The binder, an antibody Fv, covers a strand-rich face of ThiS, the bacterial sulfur carrier protein, along with the loops beside it and part of the flexible tail. The surface is mixed: a greasy strip runs through the middle, with charged and polar groups at its edges.

Target, ThiS: MMELTVNGKKQQFENVSNIIDLLNALEIQRDQVAVMVNGDVIRRADHPTTQLHDGDAVEIITIVGGGA

Starting binder, VH then VL: VH: EVKLVESGGGLVKPGGSLKLSCAASGFSIDRKLISWVRQTADKRLEWVASILTDELIHYSGSVKGRFTISRDIARNILYLQMSSLRSEDTAMYYCARHRSSSSALAYWGQGTLVTVSA VL: DVVVTQTPLSLPVSLGDQASISCRSSQSLQLNNAPSRLEWYLQKPGQSPKLLIYKASDRASGVPDRFSGSGSGTDFTLKISRVEAEDLGVYYCFQSLYMPFTFGGGTKLEIK

Here is the predicted structure of the unmutated complex.
């Protein structure tokens, strides 16, 4: 059981250890978002190896193809 | 203390180029979400571009293909290379850093003025 | 792109009045029932914009409690319970959930 603050909402998660686990639990497609953990932007290649800890603040921004 | 200082603005003819700099202090720009925002004379604000990683950069539709955001992490400087400038690009250009716990623009520089005029 | 529409464009007040500014988003600014990603900024003459409210209702550090933000989803309001001279300037709402990020058109708070 891990507590994370996701986009400003505290939530409890089971079986979440890295960013991929979190995105799957939220049913969010990985290629449609950018993720920040505790103020740091996390590269997509680092999502599988970025371990989340109790009390982490995660910000998820939806990327739409407007400027890219 | 977090501080952002923009420079490189000036007067340029249509079709010309300028490179803006944003010198950051009090934090490392590495892995931070940082944006360029501009303000036209009518006081409207427009988000211009953000850098999330060197591989993940987003531009507003109005500047895509003409502007390039980049950074020099060792010198802690963010850049905005502007090309094919138009009169509607005339604005005060701000560098702004997002909050660590949200995507809100919490830290702003003083701005640098770009004037595009014949 | 997400459009945020701000009303009124000009808001003349007397000092001590309550002021209210509206912001409406063309799309919901909530992801998974988290707080809406709607911010309010004040720009005083000759200054850069300053963050007042983030996540629709959270006051930024140093912002007096006479400023309050409310709303969720698509409809948002900034209220100033008693306007002081230092509150004059242009207010902007800003959505920060979807790139491209977008600002409202601004509301000039001025003395009548």
């Amino acid at each position: 059981m891990m507590e994370l603050t996701v986009n400003g909402k505290k939530q409890q998660f089971e079986n979440v250890s890295n960013i991929i686990d979190l995105l799957n639990a939220l049913e969010i497609q990985r290629d449609q978002v950018a993720v920040m953990v505790n103020g740091d932007v996390i590269r997509r290649a680092d999502h599988p190896t970025t371990q989340l800890h109790d009390g982490d603040a995660v910000e998820i921004i939806t990327i739409v193809g407007g400027g890219a | 203390e977090v501080k952002l200082v923009e420079s490189g603005g000036g007067l340029v003819k249509p079709g010309g180029s300028l490179k803006l700099s944003c010198a950051a202090s009090g934090f490392s720009i590495d892995r931070k979400l940082i944006s360029w925002v501009r303000q036209t004379a009518d006081k409207r604000l427009e988000w211009v571009a953000s850098i999330l990683t060197d591989e993940l950069i987003h531009y507003s539709g109005s500047v895509k293909g003409r502007f390039t955001i980049s950074r020099d992490i060792a010198r802690n400087i963010l850049y905005l290379q502007m090309s094919s400038l138009r009169s509607e690009d005339t604005a005060m250009y701000y560098c702004a850093r997002h909050r660590s716990s949200s995507s809100a623009l919490a830290y702003w520089g003083q701005g640098t003025l770009v004037t595009v005029s014949a | 792109d997400v459009v945020v529409t701000q009303t009124p464009l000009s808001l003349p007040v007397s000092l001590g009045d309550q002021a209210s500014i509206s912001c409406r988003s063309s799309q919901s600014l909530q992801l998974n029932n988290a707080p809406s990603r709607l911010e309010w900024y004040l720009q005083k003459p000759g200054q850069s914009p300053k963050l007042l409210i983030y996540k629709a209702s959270d006051r930024a550090s140093g912002v007096p409690d006479r400023f309050s933000g409310s709303g969720s989803g698509t409809d948002f309001t900034l209220k100033i319970s008693r306007v002081e001279a230092e509150d004059l300037g242009v207010y902007y709402c800003f959505q920060s959930l979807y790139m491209p990020f977008t600002f409202g058109g601004g509301t000039k708070l001025e003395i009548k």

Binder residues are labelled VH or VL and numbered sequentially along each chain; residues without a label belong to the target. All structures and outcomes here are computed, with each effect judged from the predicted interface, and nothing has been measured.

At the start, VH sits over Asp40, Val41 and Met36 and reaches Ile63. VL runs along Thr62 and Val64, and its first loop covers Asn7, Gly8 and Lys9. Each step tries its swaps on the running best, the strongest predicted design so far.

## Step 1: VH 31 and VL 97

This step puts phenylalanine in place of VH Arg31 and tyrosine in place of VL Leu97. VH Arg31 packs against Asp40, forms a salt bridge with it, and pairs backbone to backbone with Val41. VL Leu97 makes a backbone pairing with Thr62.

The two swaps have no predicted effect on binding, and the running best stays. Both backbone pairings survive and VH Phe31 still packs on Asp40, but the salt bridge is gone. New packing by VL Leu31 on Ile28 and VL Asn33 on Lys9 may make up for it.

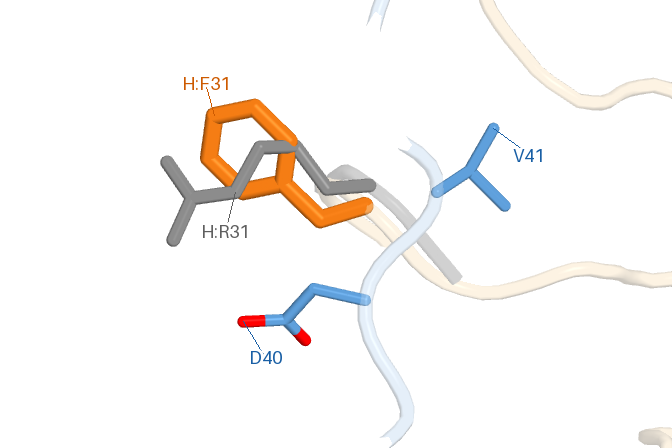
Phenylalanine (orange) in place of VH Arg31 (gray), beside target residues Asp40 and Val41 (blue). Dashes in these pictures mark polar contacts in a single prediction; the discussion ignores those that don't recur across predictions.

## Step 2: VH 58 and VL 35

Here valine goes in place of VH His58, which packs on Ile63, and aspartate in place of VL Pro35, which packs on Gly8 and Lys9.

The double variant should bind the target far more tightly than the running best, by prediction, and it becomes the new one. VH Val58 stays on Ile63. VL Asp35 keeps Gly8, gives up Lys9 and gains a backbone pairing with Asn7. Nearby, VL Leu31 packs on Ile28, and the VL Asn32 side chain bonds to the backbone of Leu26. Valine is probably a better match than histidine for greasy Ile63, though the step cannot divide the credit.

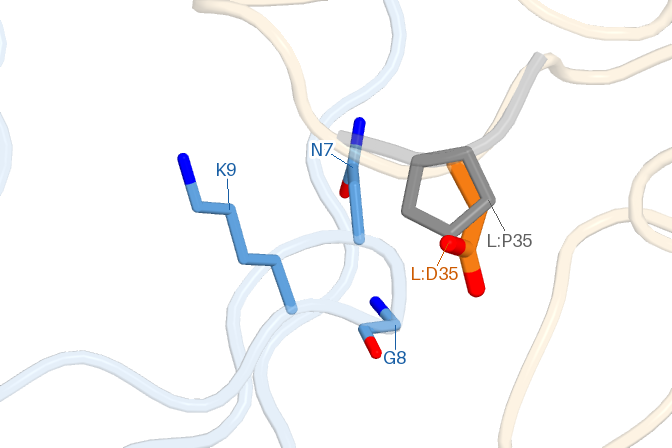
Aspartate in place of VL Pro35, near target residues Asn7, Gly8 and Lys9.

## Step 3: VH 32 and VL 101

Glutamate replaces VH Lys32, which holds a salt bridge with Asp40. Isoleucine replaces VL Phe101, which packs on Ile61.

With these swaps, the binder is predicted to hold the target far less tightly, so the running best stands. The model cannot place either new side chain with confidence. A likely contributor is charge: glutamate brings a second negative group up to Asp40.

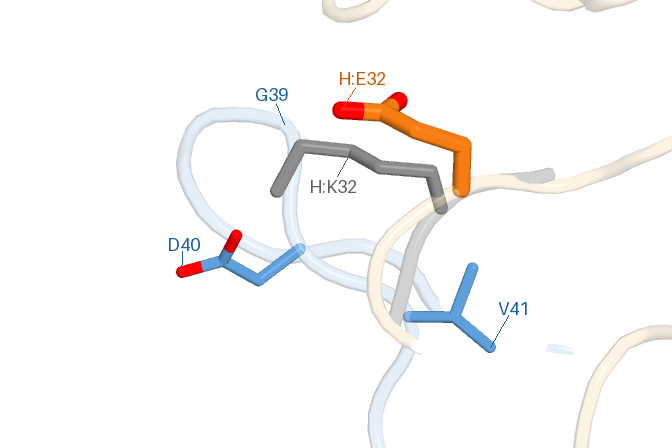
Glutamate in place of VH Lys32, facing target residues Gly39, Asp40 and Val41.

## Step 4: VH 103 and VL 101

Glycine goes in place of VH Ser103 and leucine in place of VL Phe101. Both original residues pack on Ile61.

In the model, the association with the target seems to deteriorate badly, and the swaps are dropped. Neither new residue keeps a lasting contact. VH Val58 also comes away from Ile63, and VL Tyr98 from Val64. The probable cause is lost cover over Ile61, since glycine has no side chain and leucine lacks the aromatic ring.

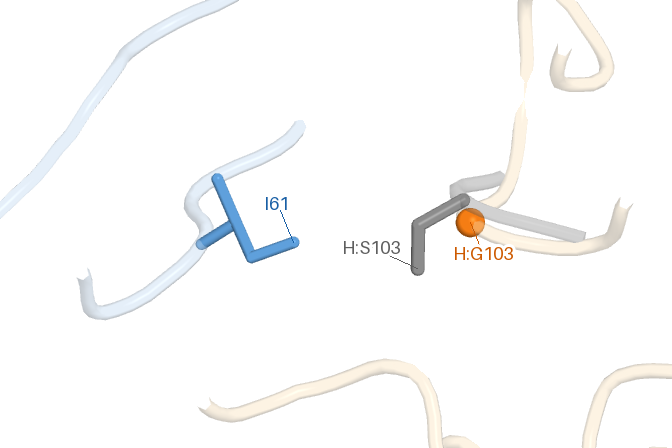
Glycine in place of VH Ser103, next to target residue Ile61.

## Step 5: VH 32 and VH 53

This step sets isoleucine in place of VH Lys32, the salt-bridge partner of Asp40, and serine in place of VH Thr53, which packs on Arg43.

The computed outcome is no real change in binding, and the running best is kept. VH Ile32 only grazes Gly39 and Val41, and VH Ser53 only grazes Arg43. Against that, VH Leu56 now packs on Ala34 and Arg44, and VL Asn32 trades its bond to Leu26 for a backbone bond to Lys9. These gains may offset the missing salt bridge.

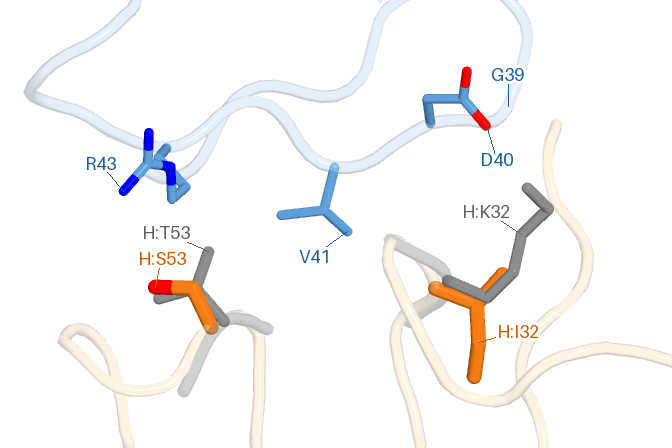
Isoleucine in place of VH Lys32 and serine in place of VH Thr53, with target residues Gly39, Asp40, Val41 and Arg43.

## Step 6: VH 32 and VH 102

Asparagine takes the place of VH Lys32, again removing the partner of Asp40. Histidine takes the place of VH Ser102, which only brushes Met36 and Glu59.

Together the swaps are predicted to decrease the binder's affinity for the target sharply, and they are not carried forward. VH Asn32 finds no stable partner, and VH His102 brushes the same two residues as before. The VH Ser101 side chain gains a bond to the backbone of Gly39, but VH Leu33 leaves Met36 and VH Ser100 loses its backbone pairing with Gly39. Because isoleucine at VH 32 also lacks the salt bridge and holds, the lost greasy contact at Met36 is the likelier problem.

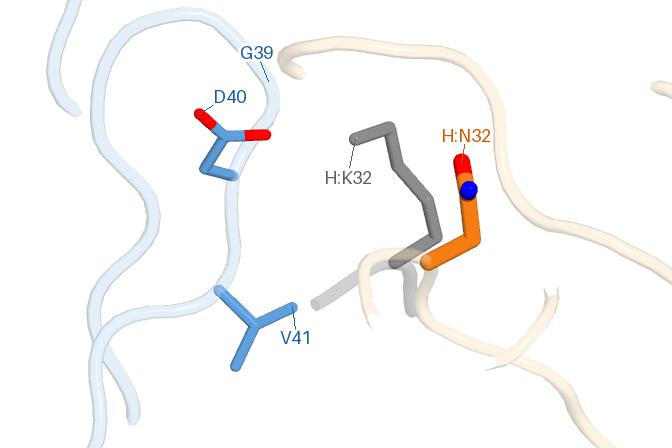
Asparagine in place of VH Lys32, near target residues Gly39, Asp40 and Val41.

## Step 7: VH 33 and VH 100

Methionine goes in place of VH Leu33, which packs on Met36, and asparagine in place of VH Ser100, which pairs with Gly39 through its backbone.

The pair weakens binding, according to the prediction, and the running best remains. Yet the contacts look richer: VH Met33 packs on both Met36 and Ile61, VH Asn100 keeps its pairing and also packs on Gly39, and the VH Lys32 side chain bonds to the backbone of Gly39. Nothing in these contacts explains the loss.

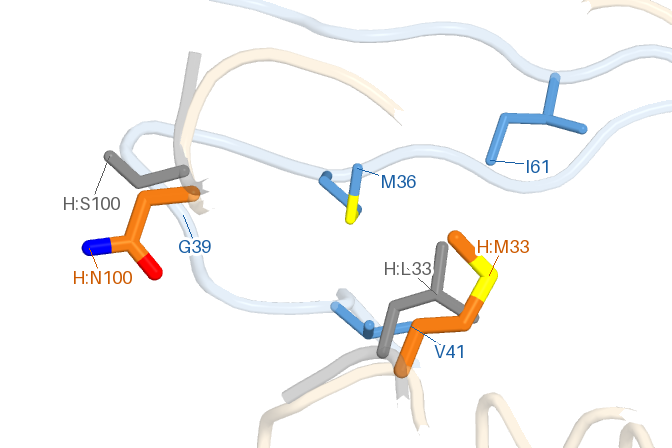
Methionine in place of VH Leu33 and asparagine in place of VH Ser100, around target residues Met36, Gly39, Val41 and Ile61.

## Step 8: VH 53 and VH 56

Two isoleucines go in, one in place of VH Thr53, which packs on Arg43, and one in place of VH Leu56, which packs on Ile63.

This variant should bind the target far less tightly than the running best, the model suggests, and it is set aside. VH Ile53 reaches Val41 as well as Arg43, but VH Ile56 moves to Arg44 and VH Val58 also leaves Ile63. Losing both greasy partners of Ile63 is the probable cost.

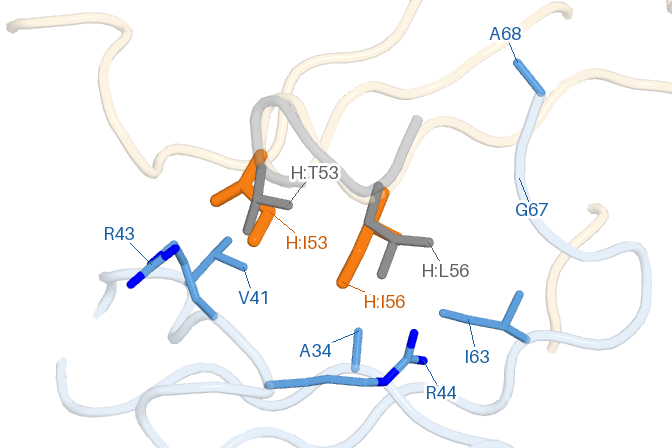
Isoleucine in place of VH Thr53 and of VH Leu56, near target residues Val41, Arg43, Arg44 and Ile63.

## Step 9: VH 33 and VL 96

Glutamine replaces VH Leu33, the residue on Met36, and asparagine replaces VL Ser96, which lightly touches Ile61.

Following these swaps, the binder is expected to bind the target much less tightly, and the running best is unchanged. VH Gln33 only skims Met36, Val41 and Ile61, while VL Asn96 touches Ile61 as lightly as serine did. VH Thr53 gains packing on Val41 and VH Ser100 on Gly39, but the latter's backbone pairing disappears, as do the contacts of VH Val58 with Ile63 and VH Ser103 with Ile61. A polar glutamine is likely a poor fit for this greasy patch.

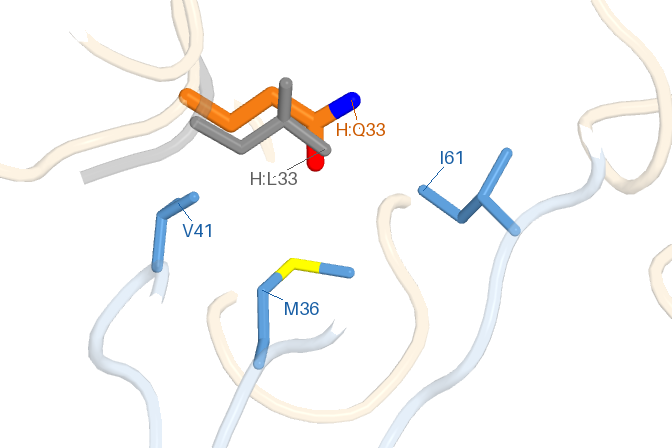
Glutamine in place of VH Leu33, beside target residues Met36, Val41 and Ile61.

## Step 10: VH 104 and VL 32

Proline goes in place of VH Ala104, which has no lasting contact with the target. Glycine goes in place of VL Asn32, whose side chain bonds to the backbone of Leu26.

With both swaps, the predicted association with the target seems to improve, and this design becomes the running best. Neither new residue holds the target directly. Elsewhere, the VL Asn33 backbone bonds to Lys9 and the VL Lys55 side chain to the backbone of Gly8. In exchange, VH Ser100 loses its pairing with Gly39, VH Ser103 its packing on Ile61, and VL Arg37 its bond to the Asn7 backbone. With gains and losses so mixed, the contacts do not settle why the design improves.

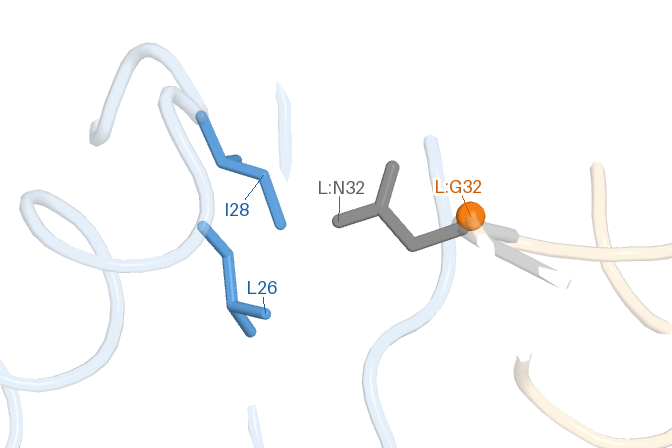
Glycine in place of VL Asn32, near target residues Leu26 and Ile28.

## Step 11: VH 57 and VL 34

Lysine goes in place of VH Ile57, which lightly touches Ala68, and glycine in place of VL Ala34, which packs on Asn7.

The outcome is a predicted loss of binding to the target, so the running best stays. VH Lys57 gains a backbone pairing with Ala68. VL Gly34 merely skims Val6, Asn7, Lys9 and Gln11, and VL Asn33 loses its bond to Lys9. Glycine, with no side chain, probably leaves Asn7 poorly covered.

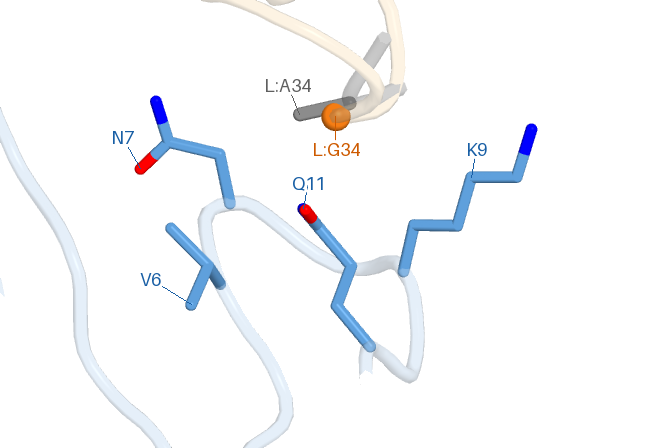
Glycine in place of VL Ala34, near target residues Val6, Asn7, Lys9 and Gln11.

## Step 12: VH 52 and VH 56

Tyrosine replaces VH Leu52, which packs on Val41, and isoleucine replaces VH Leu56, which packs on Ile63 and Gly67.

Within the binder, this double change is predicted to decrease affinity for the target strongly, and it is rejected. VH Tyr52 spreads over Ala34, Val41 and Ile61, while VH Ile56 keeps Ile63 but not Gly67. On the other chain, VL Pro100 loses Val64. The bulk of tyrosine may disturb the fit around it.

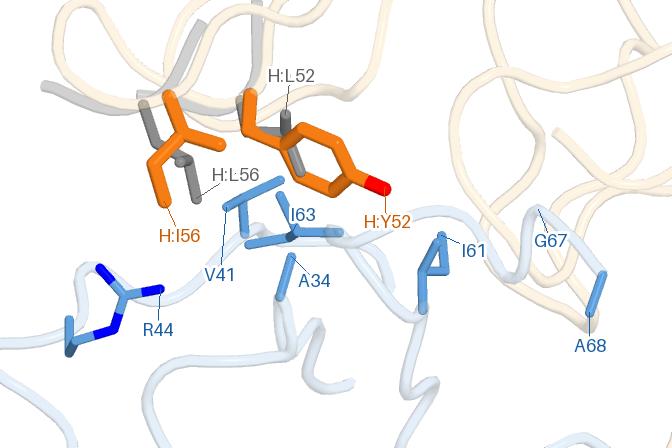
Tyrosine in place of VH Leu52 and isoleucine in place of VH Leu56, with target residues Ala34, Val41, Ile61, Ile63 and Gly67.

## Step 13: VH 57 and VL 34

Glutamate goes in place of VH Ile57, the light contact on Ala68, and isoleucine in place of VL Ala34, the residue on Asn7.

The two swaps weaken binding severely in the prediction, and neither is kept. VH Glu57 has no stable contact. VL Ile34 packs on Val6, Asn7 and Ile60, but VL Asp35 loses its backbone pairing with Asn7 and VL Pro100 its packing on Val64. Isoleucine is probably too large for a spot that alanine fills.

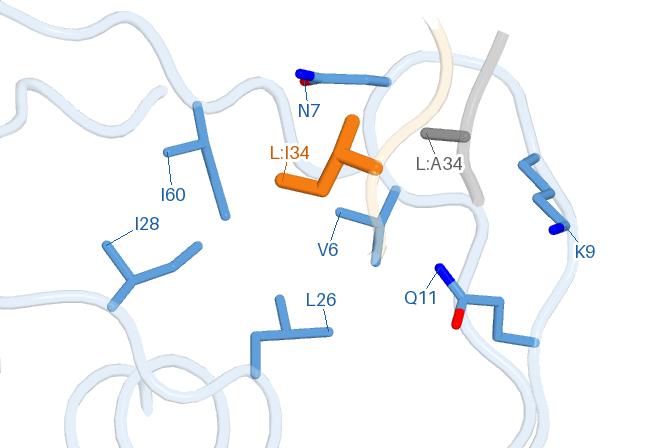
Isoleucine in place of VL Ala34, near target residues Val6, Asn7 and Ile60.

## Step 14: VH 99 and VL 31

Isoleucine takes the place of VH Arg99, which lightly touches Glu59, and valine that of VL Leu31, which packs on Ile28 and Ile60.

This version should bind the target less tightly than the running best, as modelled, and is not adopted. VH Ile99 skims Met36 instead. VL Val31 keeps Ile28 but loses Ile60, perhaps because valine is shorter. VL Arg37 gains packing on Asn7, while VL Asp35 loses its pairing there.

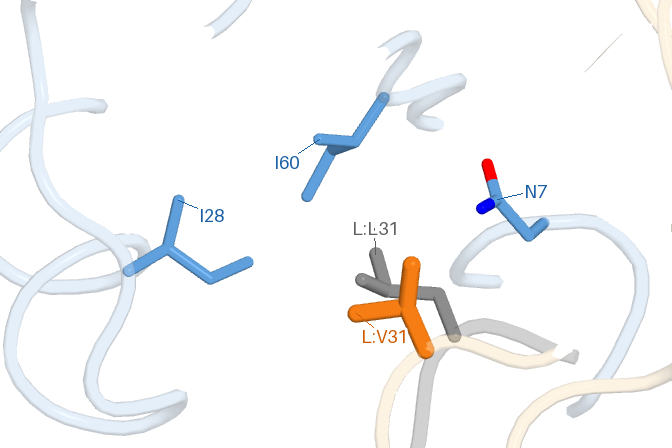
Valine in place of VL Leu31, near target residues Asn7, Ile28 and Ile60.

## Step 15: VH 52 and VL 55

Valine goes in place of VH Leu52, which packs on Val41. Glutamine goes in place of VL Lys55, which packs on Gly8 and bonds to its backbone through the side chain.

With these swaps, the binder is predicted to bind the target less tightly, and the running best holds its place. VH Val52 still packs on Val41, but VL Gln55 only grazes Gly8. VH His98 newly packs on Met36 and bonds to Glu59, where VH Ser101 also packs. The weakened hold on Gly8 is the clearest candidate for the loss.

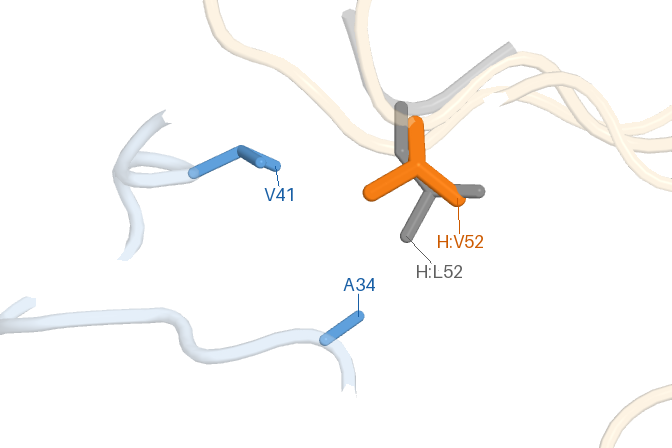
Valine in place of VH Leu52, near target residues Ala34 and Val41.

## Step 16: VL 37 and VL 97

Lysine replaces VL Arg37, which forms a salt bridge with Glu59, and glycine replaces VL Leu97, which pairs with the backbone of Thr62.

The association with the target seems to deteriorate in the model, and the swaps are left out. VL Lys37 keeps the salt bridge and adds packing on Asn7, and VL Gly97 keeps its pairing. Only VL Pro100 loses a contact, on Val64. Glycine's flexibility may loosen this stretch of VL.

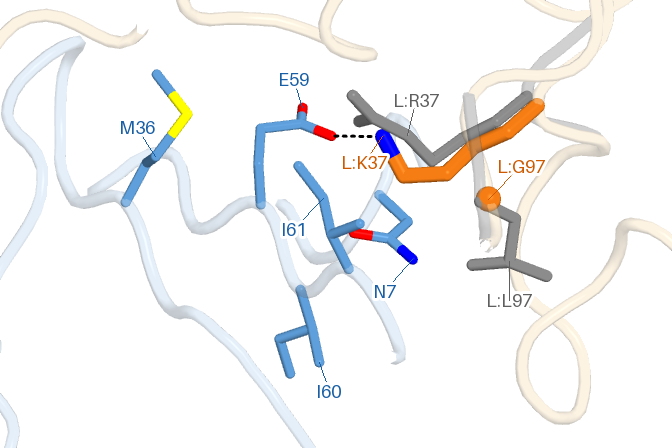
Lysine in place of VL Arg37 and glycine in place of VL Leu97, near target residues Asn7, Glu59 and Ile61.

## Step 17: VH 31 and VH 52

Tryptophan goes in place of VH Arg31, which packs on Asp40, forms a salt bridge with it and pairs with the backbone of Val41. Phenylalanine goes in place of VH Leu52, which packs on Val41.

The computed outcome is a loss of binding to the target, and the running best is unchanged. VH Trp31 keeps the packing and the pairing but not the salt bridge. VH Phe52 spreads over Ala34, Val41, Ile61 and Ile63, while VL Pro100 leaves Val64. Phenylalanine at VH 31 also lacks the salt bridge and holds, so the larger ring at VH 52 is the likelier suspect, though nothing isolates it.

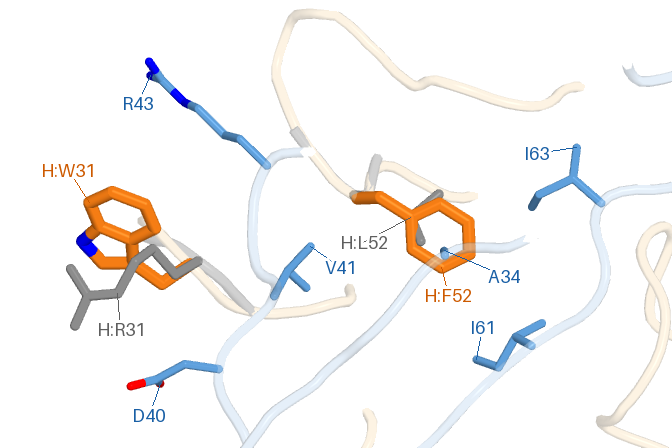
Tryptophan in place of VH Arg31 and phenylalanine in place of VH Leu52, near target residues Asp40, Val41, Ile61 and Ile63.

## The overall best

The best design is the one from step 10. It carries VH Val58, VH Pro104, VL Gly32 and VL Asp35, and its predicted binding is far better than the start's.

Final binder, VH then VL: VH: EVKLVESGGGLVKPGGSLKLSCAASGFSIDRKLISWVRQTADKRLEWVASILTDELIVYSGSVKGRFTISRDIARNILYLQMSSLRSEDTAMYYCARHRSSSSPLAYWGQGTLVTVSA VL: DVVVTQTPLSLPVSLGDQASISCRSSQSLQLGNADSRLEWYLQKPGQSPKLLIYKASDRASGVPDRFSGSGSGTDFTLKISRVEAEDLGVYYCFQSLYMPFTFGGGTKLEIK

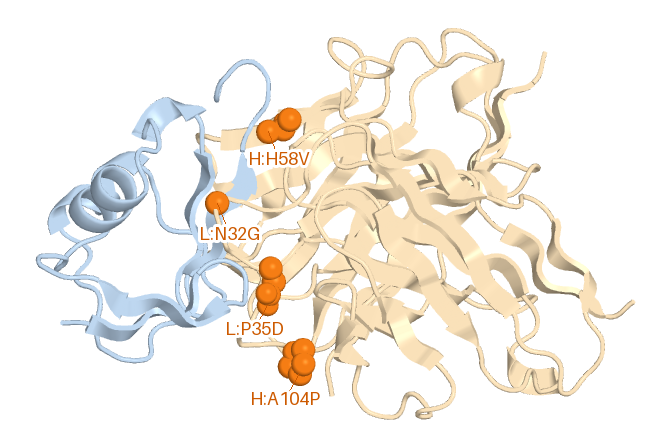
The whole final complex, with the target in pale blue, the binder in pale orange, and the side chains that differ from the start as orange spheres.

## What this target wants from a binder

The predictions favor a greasy centre. VH Leu33, Leu52 and Leu56 cover Met36, Val41 and Ile63, and every replacement tried at these positions loses, even those that add contacts. VH Val58 suits Ile63, and VL Phe101 should stay aromatic over Ile61. Because swaps came in pairs, each of these lessons is likely rather than proven.

At Asp40, positive side chains at VH 31 and 32 make sensible partners, but they are not strictly required: phenylalanine at 31 and isoleucine at 32 each appear in a variant that holds. Glutamate and asparagine at 32 appear only in variants that lose heavily.

Along the VL edge, the predictions favor leucine at 31 for Ile28 and Ile60, a small alanine at 34 beside Asn7, aspartate at 35, arginine at 37 facing Glu59, and lysine at 55 on Gly8. VL 97 works through its backbone and tolerates tyrosine, while glycine there belongs to a losing pair.

The things to avoid are a negative charge near Asp40, polar groups over Met36, large rings at VH 52, and either glycine or a bulky side chain at VL 34. Extra contacts alone are a poor guide, since several variants gain them and are still predicted to bind less well.